# Tuning a nanobody against adenosylcobinamide kinase

The target is adenosylcobinamide kinase from Clostridia, possibly a single domain of it.

Target sequence: MKLYIGGAYQGQEELARQENPDGEIFERFHETIRGKVQKEGQEALAFAEMFCREHPEAVIVSDEVGSGVVPMAAEDRAFRETVGRVLCVIARNAEQVTRCVCGIGVRIK

Starting nanobody, numbered sequentially along the chain: QVQLVESGGGLVQAGGSLRLSCAASGFISSGALMGWYRQAPGKEREFVAAIIWSSGSTYYADSVKGRFTISRDNAKNTVYLQMNSLKPEDTAVYYCAVKTPSRRRPGDYESYWGQGTQVTVSS

Computed backbone of the complex, before any changes:
Amino acid sequence: MKLYIGGAYQGQEELARQENPDGEIFERFHETIRGKVQKEGQEALAFAEMFCREHPEAVIVSDEVGSGVVPMAAEDRAFRETVGRVLCVIARNAEQVTRCVCGIGVRIK
Amino acid sequence: QVQLVESGGGLVQAGGSLRLSCAASGFISSGALMGWYRQAPGKEREFVAAIIWSSGSTYYADSVKGRFTISRDNAKNTVYLQMNSLKPEDTAVYYCAVKTPSRRRPGDYESYWGQGTQVTVSS
């Protein structure tokens, strides 16, 4: 399992495709979390562990939602926290984590 | 293609305990998420607890943490929910579910549901 993260528009999707041309790539994973688990953070963590076990060879691409201005709406703050915690679960299961900054990948694991 | 049968529901006084069982028939993926959801009248179905079938890792809604315990018996294909310190707000139909990620549609999952068992907590 490999994880590519970065702020919005940092090029993590393009980098993941370039480095994994035949990979099983799951893009915009933060939006998958938003769509399935916005109501309950613990359910999101359970989903993340399930996903990692069912997709051991996945290449996951996600935005770092926790960077930037803190949202005013409580629901949006809950989403921000949930994505951050989910990405920690994925990163523990990943053999490689790359953070993309301005189109440049930096291995952090 | 998984069939789920819940049992153990009933009427109990506040502060009491119940143990729900969910027997699964059919194939369960090793990475599957098995869990309990509940639905009170006029409300949406909500998450209660989950367990990863293979690892035994457990997850709880904040409203039940410390009072409810999910467990499994892999040999019997059965998941349990021990409910302690029950409150009237725990009154609901409790559903067992199995969830797995879709291999054909990234980000989707397949869900299988039981018929539900009624839990009523009197004040």

All structures and shifts in binding described here are computed predictions, and none has been checked by measurement.

## 1. G31I

The binder's G31, in CDR1, makes a backbone hydrogen bond to the target's E54. Replacing it with isoleucine is expected to help.

I31 has no steady contact of its own. The binder's A32 now packs against target M50 and E54, and its I52 against A46, while several older contacts disappear, including a salt bridge from binder K99 to target E43. The gain may be indirect, with a less flexible residue reshaping the loop. G31I is carried forward.

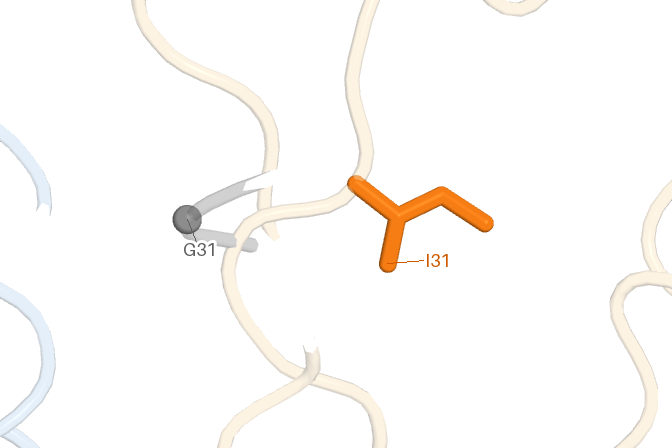
G31I, with the old residue in gray and the new in orange; target residues, blue in these close-ups, are too distant to appear here. Throughout, dashed lines are the polar contacts of just the one model drawn; a bond that most other predictions lack is treated as absent in the text.

## 2. Y59N

In CDR2, Y59 lies against the target's helical L45, A46 and E49, and hydrogen bonds to E49. With asparagine here, the predicted effect is strongly negative.

The model cannot place this binder with confidence. A short, polar amide probably cannot cover the surface that the ring did.

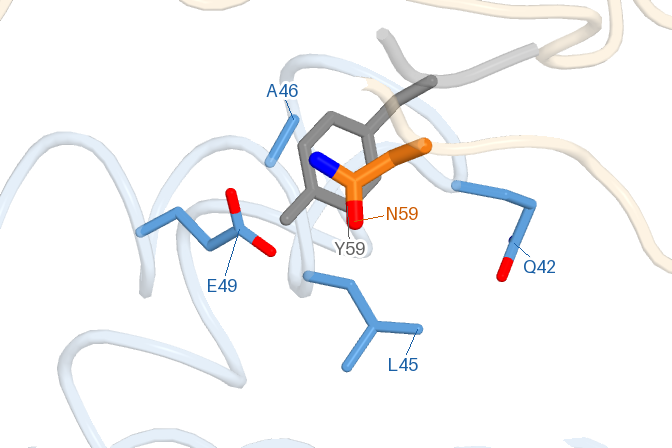
Y59N with target Q42, L45, A46 and E49.

## 3. Y59V

Valine replaces the same tyrosine, which touches target L45, A46 and E49. This variant ranks worse than the best design so far.

V59 still packs on L45 and A46 but no longer reaches E49. The binder's D62 gains hydrogen bonds to target Q42, while its A32 loses M50 and E54. Valine's milder penalty compared with asparagine suggests that nonpolar contact does part of tyrosine's job.

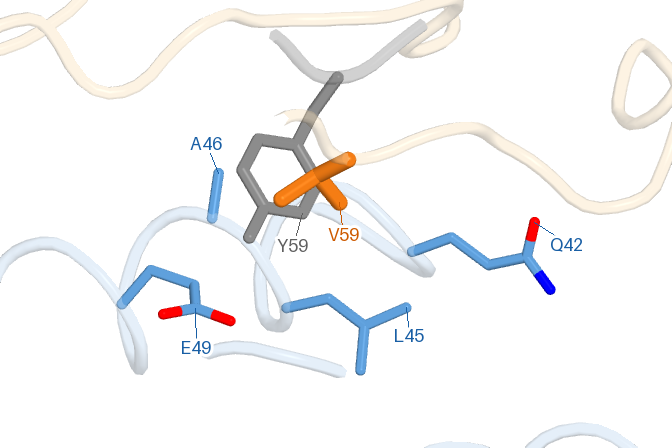
Y59V with target Q42, L45, A46 and E49.

## 4. A32R/Y109S

A32 rests against target M50 and E54. Y109, in CDR3, touches both of those and target F47, and hydrogen bonds to H55. Together, the changes are expected to hurt badly.

No reliable pose emerges. Arginine may crowd a snug site and serine gives up a broad aromatic surface, but their effects cannot be separated.

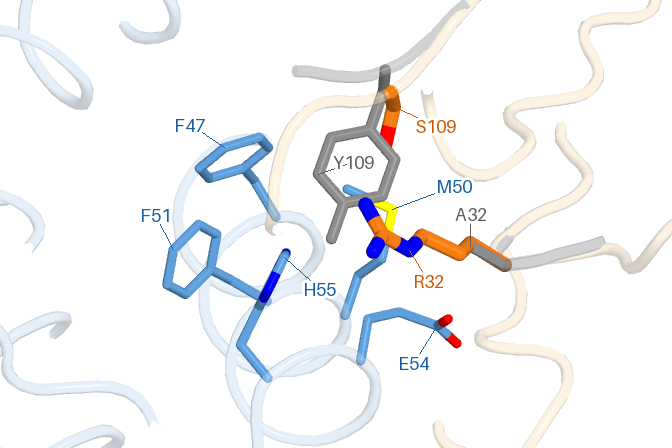
A32R/Y109S overlaid on the earlier pose, with target F47, M50, F51, E54 and H55.

## 5. A32S/A50V/P106T

A32 packs on target M50 and E54, while A50 in CDR2 only grazes A46, and P106 in CDR3 brushes E24 and F26. The trio is expected to enhance affinity.

S32 keeps M50 and hydrogen bonds to E54, as the binder's Y109 now does too. V50 and T106 remain marginal contacts. A small hydroxyl side chain suits a neighboring carboxylate, which is a plausible explanation, though no change is tested alone. All three join the best design so far.

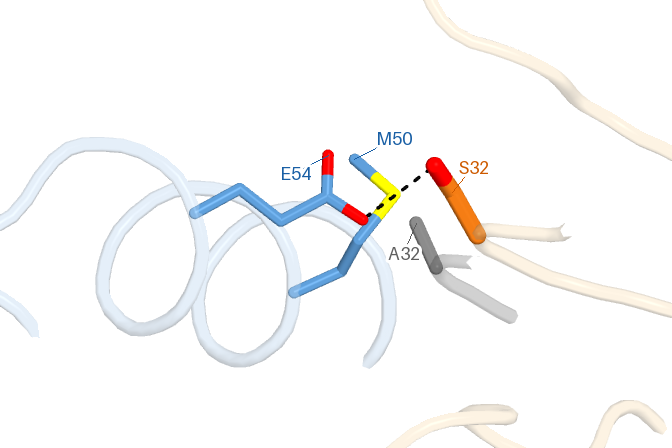
A32S with target M50 and E54.

## 6. I52R/S54N/S57R

These changes all fall in CDR2, where I52 packs against target A46, E49 and M50, S54 skims R53, and S57 hydrogen bonds to E49. The variant ranks far worse.

Its placement on the target is uncertain. Arginines might seem good partners for E49, but two long, charged side chains may not fit, and one displaces a useful hydrophobic residue.

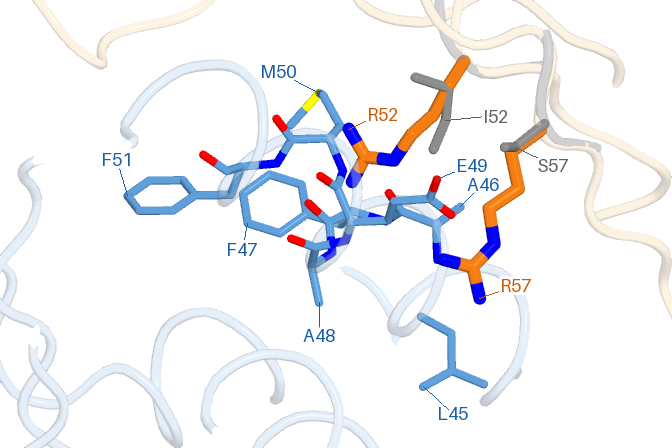
I52R/S57R overlaid on the earlier pose, with target residues including A46, E49 and M50.

## 7. K99S/T106L

In CDR3, K99 sits near another positive charge, the target's K36, and T106 lightly touches target E24, F26 and H55. The predicted effect of the pair is positive.

L106 packs against all three of those residues, and S99 makes no lasting contact. Fuller packing, relief of repulsion or both may outweigh the losses, which include the binder's E44 salt bridge to target K39 and its S57 hydrogen bond to E49. Both changes are kept.

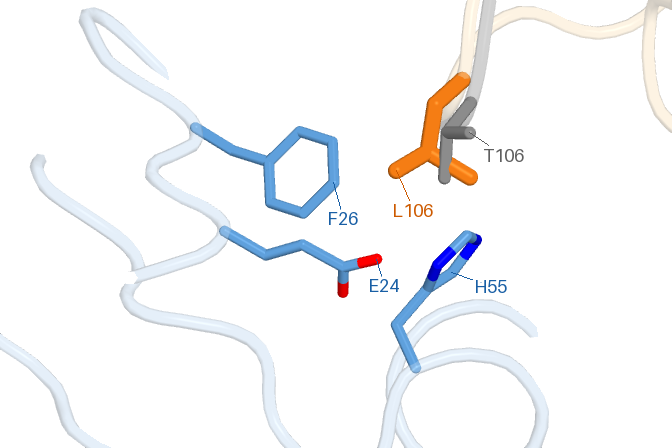
T106L with target E24, F26 and H55.

## 8. L33E

The CDR1 residue L33 nestles against the target's F47 and M50. Glutamate in its place is expected to reduce affinity sharply.

The prediction settles on no convincing complex. A likely reason is the cost of burying a charge against nonpolar side chains, on an already acidic stretch of the target.

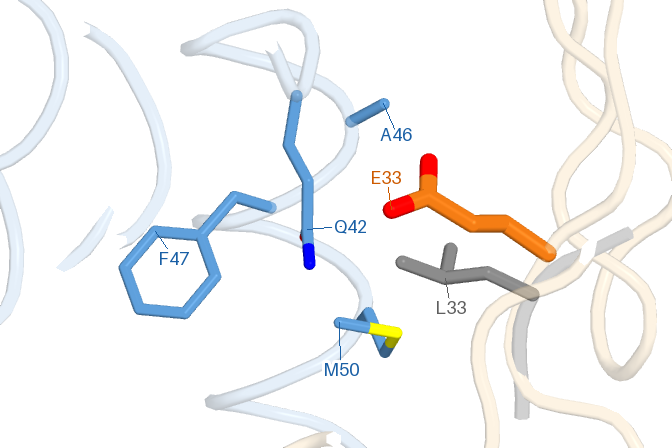
L33E with target Q42, A46, F47 and M50.

## 9. S32R/S55Y/Y109N

S32 contacts target M50 and E54, and S55 in CDR2 leans on R53. Y109 now spans target F47, M50, F51 and E54, with hydrogen bonds to E54 and H55. This combination is expected to hurt considerably.

There is no dependable pose to inspect. As in variant 4, arginine at 32 comes with loss of the ring at 109, so either could be responsible, as could the bulkier residue at 55.

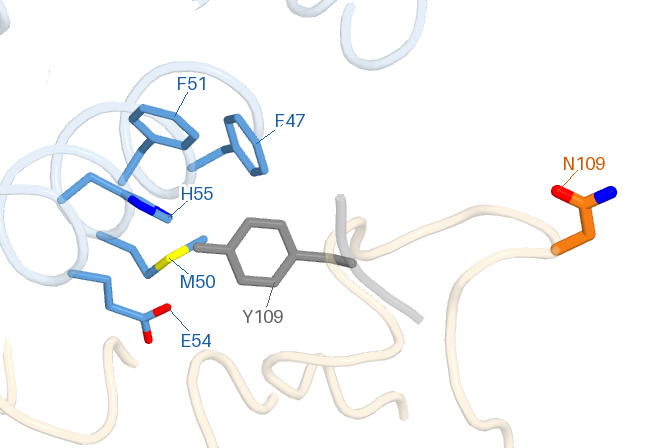
Y109N overlaid on the earlier pose, with target F47, M50, F51, E54 and H55.

## 10. L33S/P101G

L33 packs on target F47 and M50, whereas P101 in CDR3 has only slight contact with E54. The predicted effect is large and negative.

The binder adopts a different pose, with S33 hydrogen bonding to the backbone of target E54 and G101 grazing F26. Losing leucine may remove an anchor, and trading proline for glycine may loosen the loop.

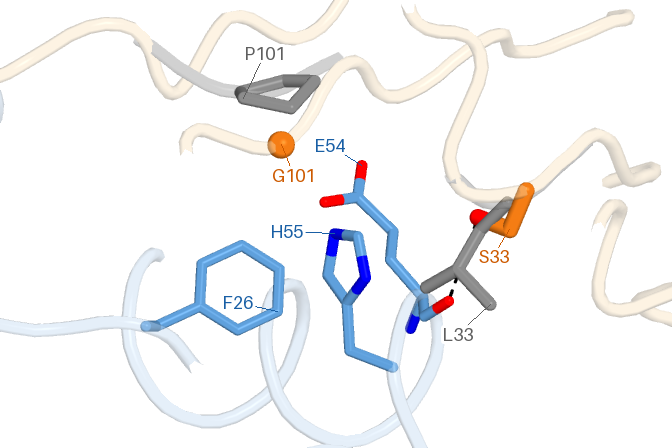
L33S/P101G, with the earlier binder overlaid on the new pose, beside target F26, E54 and H55.

## 11. S54V/Y59M/P101A

S54 and P101 lie at the fringes of target R53 and E54, respectively, while Y59 packs on L45 and A46. The variant ranks much worse than the best design so far.

The model finds no trustworthy arrangement. The earlier single changes make losing Y59 a suspect, although the other two changes could contribute.

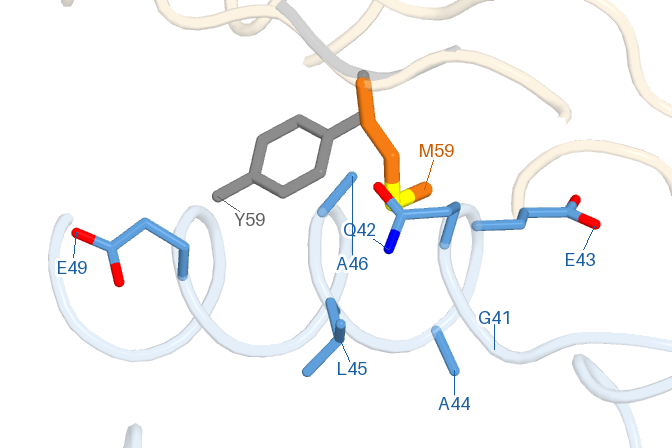
Y59M overlaid on the earlier pose, with target residues including L45, A46 and E49.

## 12. S54W

Tryptophan replaces S54, which only just reaches the target's R53. The predicted effect is roughly neutral.

W54 packs against R53, as aromatic rings often do with arginine, but the binder's S55 loses its own contact there. One contact seems to substitute for another, and the change is not kept.

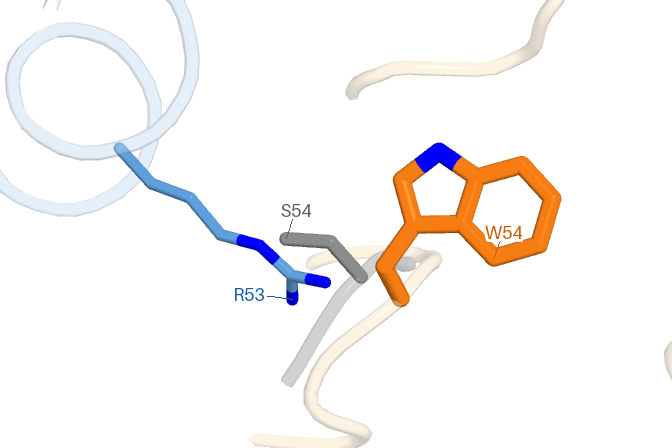
S54W with target R53.

## 13. S32Y/L106H/G107E

S32 touches target M50 and hydrogen bonds to E54. In CDR3, L106 covers target E24, F26 and H55, and G107 brushes F26, F51 and H55. These changes are expected to reduce affinity substantially.

Y32 packs on M50 and E54 without the hydrogen bond, and the binder's Y109 also loses E54. Neither H106 nor E107 holds a steady contact. The polar replacements may release this part of CDR3, though the bulk at 32 could matter too.

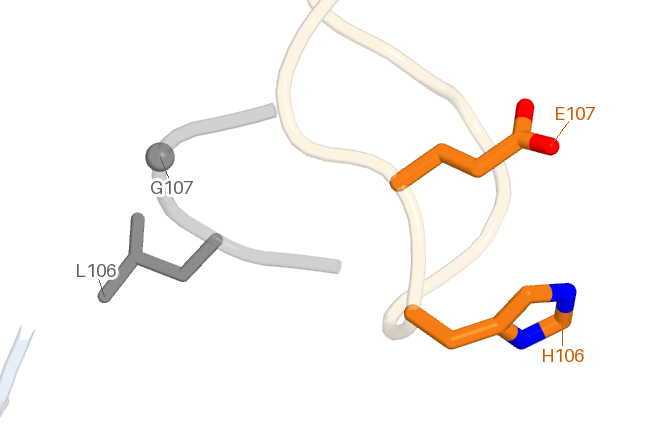
S32Y/L106H/G107E at positions 106 and 107, with the earlier binder overlaid and no target residue near enough to draw.

## 14. I31G/T100R/L106P

Neither I31 nor CDR3's T100 touches the target consistently, while L106 packs on target E24, F26 and H55. The variant ranks far worse.

G31 grazes target M50 and E54, and R100 and P106 find no stable partners. The binder's S32 loses M50 and E54, and its I52 loses A46. This roughly reverses the gains of variant 1, supporting an indirect role for I31, though losing L106 probably costs something as well.

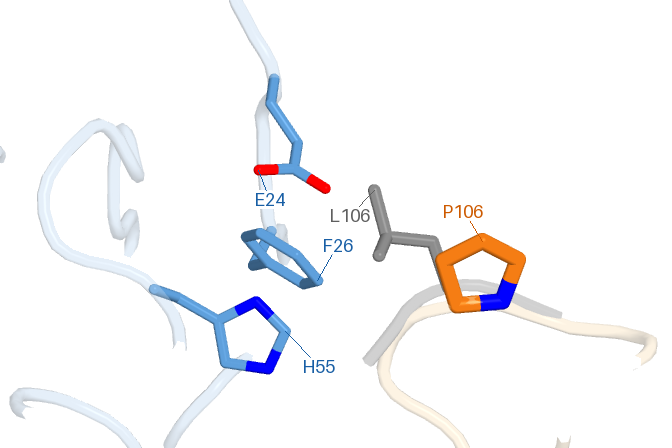
L106P with target E24, F26 and H55.

## 15. L33M/G107S

L33 sits against target F47 and M50, and G107 lightly touches F26, F51 and H55. The pair is expected to hurt.

M33 keeps leucine's partners and adds target A46, while S107 packs on F26. The binder's S57 and Y59 regain hydrogen bonds to E49, but its L106 loses H55. These contacts do not readily explain the decline.

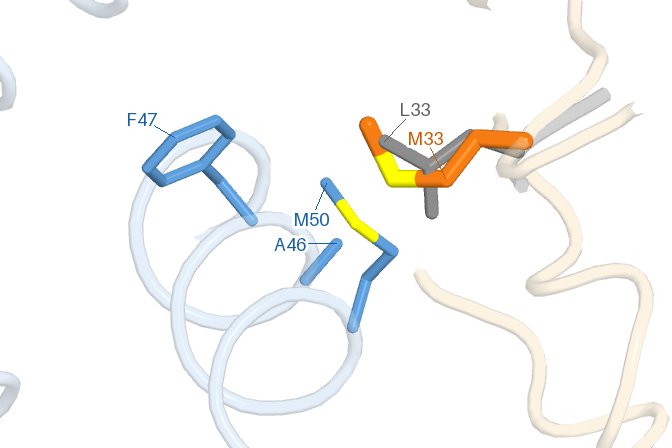
L33M with target A46, F47 and M50.

## 16. S32T/S54G/S55A

S32 packs on target M50 and hydrogen bonds to E54, while S54 skims R53 and S55 rests against it. The variant ranks about level with the best design so far.

T32 touches M50 and E54 without the hydrogen bond, G54 bonds to R53 through its backbone, and A55 keeps the R53 packing. Hydrogen bonds to target E49 return, but the binder's Y109 loses E54 and its L106 loses H55. Gains and losses appear to cancel, and the changes are set aside.

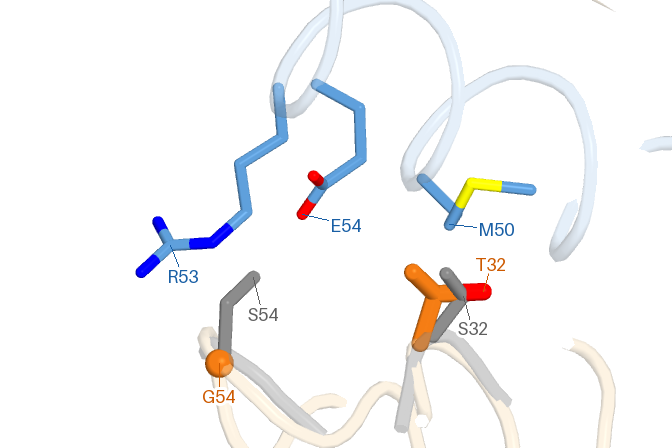
S32T/S54G with target M50, R53 and E54.

## 17. S32T/S55D/Y109I

S32 meets target M50 and E54, S55 meets R53, and Y109 reaches across F47, M50, F51, E54 and H55. The predicted effect is strongly negative.

No pose is assigned with confidence. T32 was tolerated in variant 16, which points toward the other changes. Isoleucine lacks tyrosine's ring and hydroxyl, and aspartate adds negative charge near an acidic surface, even with R53 close by.

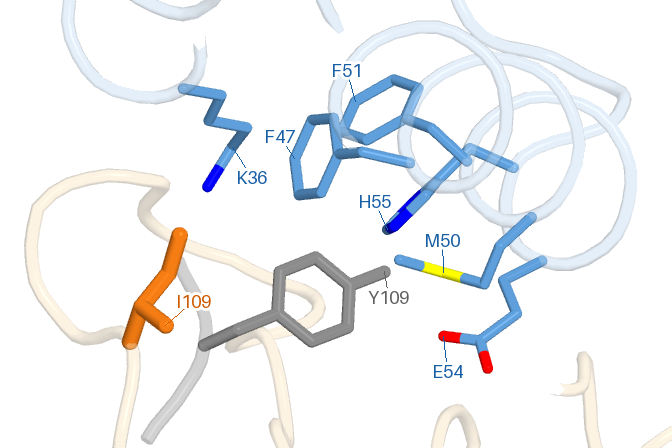
Y109I overlaid on the earlier pose, with target residues including F47, M50, F51, E54 and H55.

## 18. S32A/Y59W/Y109F

S32 hydrogen bonds to target E54, Y59 packs on L45 and A46, and Y109 combines broad packing with hydrogen bonds to E54 and H55. These changes are expected to hurt greatly.

The complex cannot be modelled with confidence, even though both aromatic positions stay aromatic. Alanine at 32 was workable earlier, so the larger ring at 59 or the missing hydroxyl at 109 is the likelier cause.

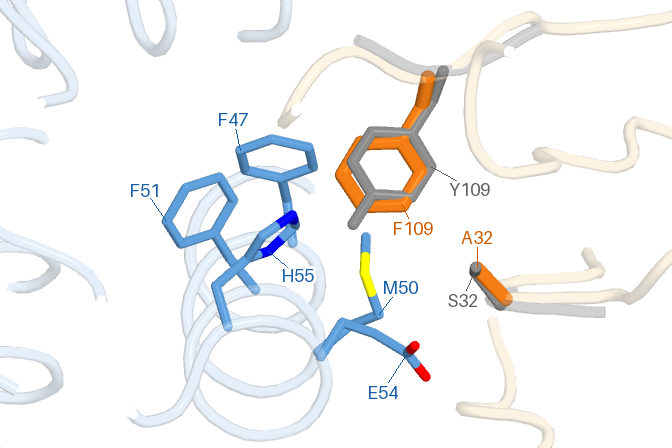
S32A/Y109F with target F47, M50, F51, E54 and H55.

## What this target wants from a binder

The best design overall is variant 7, which carries G31I/A32S/A50V/K99S/P106L. It ranks far better than the starting nanobody, and its interface is confidently predicted.

Final sequence: QVQLVESGGGLVQAGGSLRLSCAASGFISSISLMGWYRQAPGKEREFVAVIIWSSGSTYYADSVKGRFTISRDNAKNTVYLQMNSLKPEDTAVYYCAVSTPSRRRLGDYESYWGQGTQVTVSS

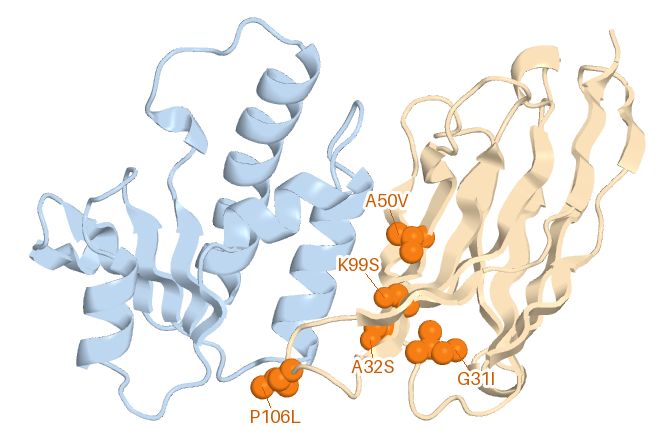
The final complex, with the target in pale blue, the binder in pale orange and the changed side chains as orange spheres.

The predictions favor hydrophobic coverage of the target's helical face, with hydrogen bonds around its edge. On the binder, that means leucine at 33 against target F47 and M50, isoleucine at 52 against A46, E49 and M50, and tyrosine at 59 against L45 and A46. Tyrosine at 109 covers target F47, M50 and F51 while bonding to E54 and H55. Every variant replacing it ranks far worse, although all carry other changes. The binder's framework residues Y37 and F47 complete the interface at target Q42 and E43.

Around that core, the predictions favor a small residue such as serine at binder position 32, beside target E54, and leucine at 106, over E24, F26 and H55. Isoleucine at 31 seems to help indirectly, and neutral serine at 99 avoids a like-charge encounter with target K36. Binder position 54 is permissive, accepting tryptophan or, alongside other changes, glycine.

The changes to avoid are charge at 33, smaller replacements for Y59 and, on the evidence of combined changes, bulky residues at 32, arginines at 52 and 57, or loss of Y109 or L106. Extra contacts alone do not ensure better predicted binding, especially when they come at the expense of existing ones.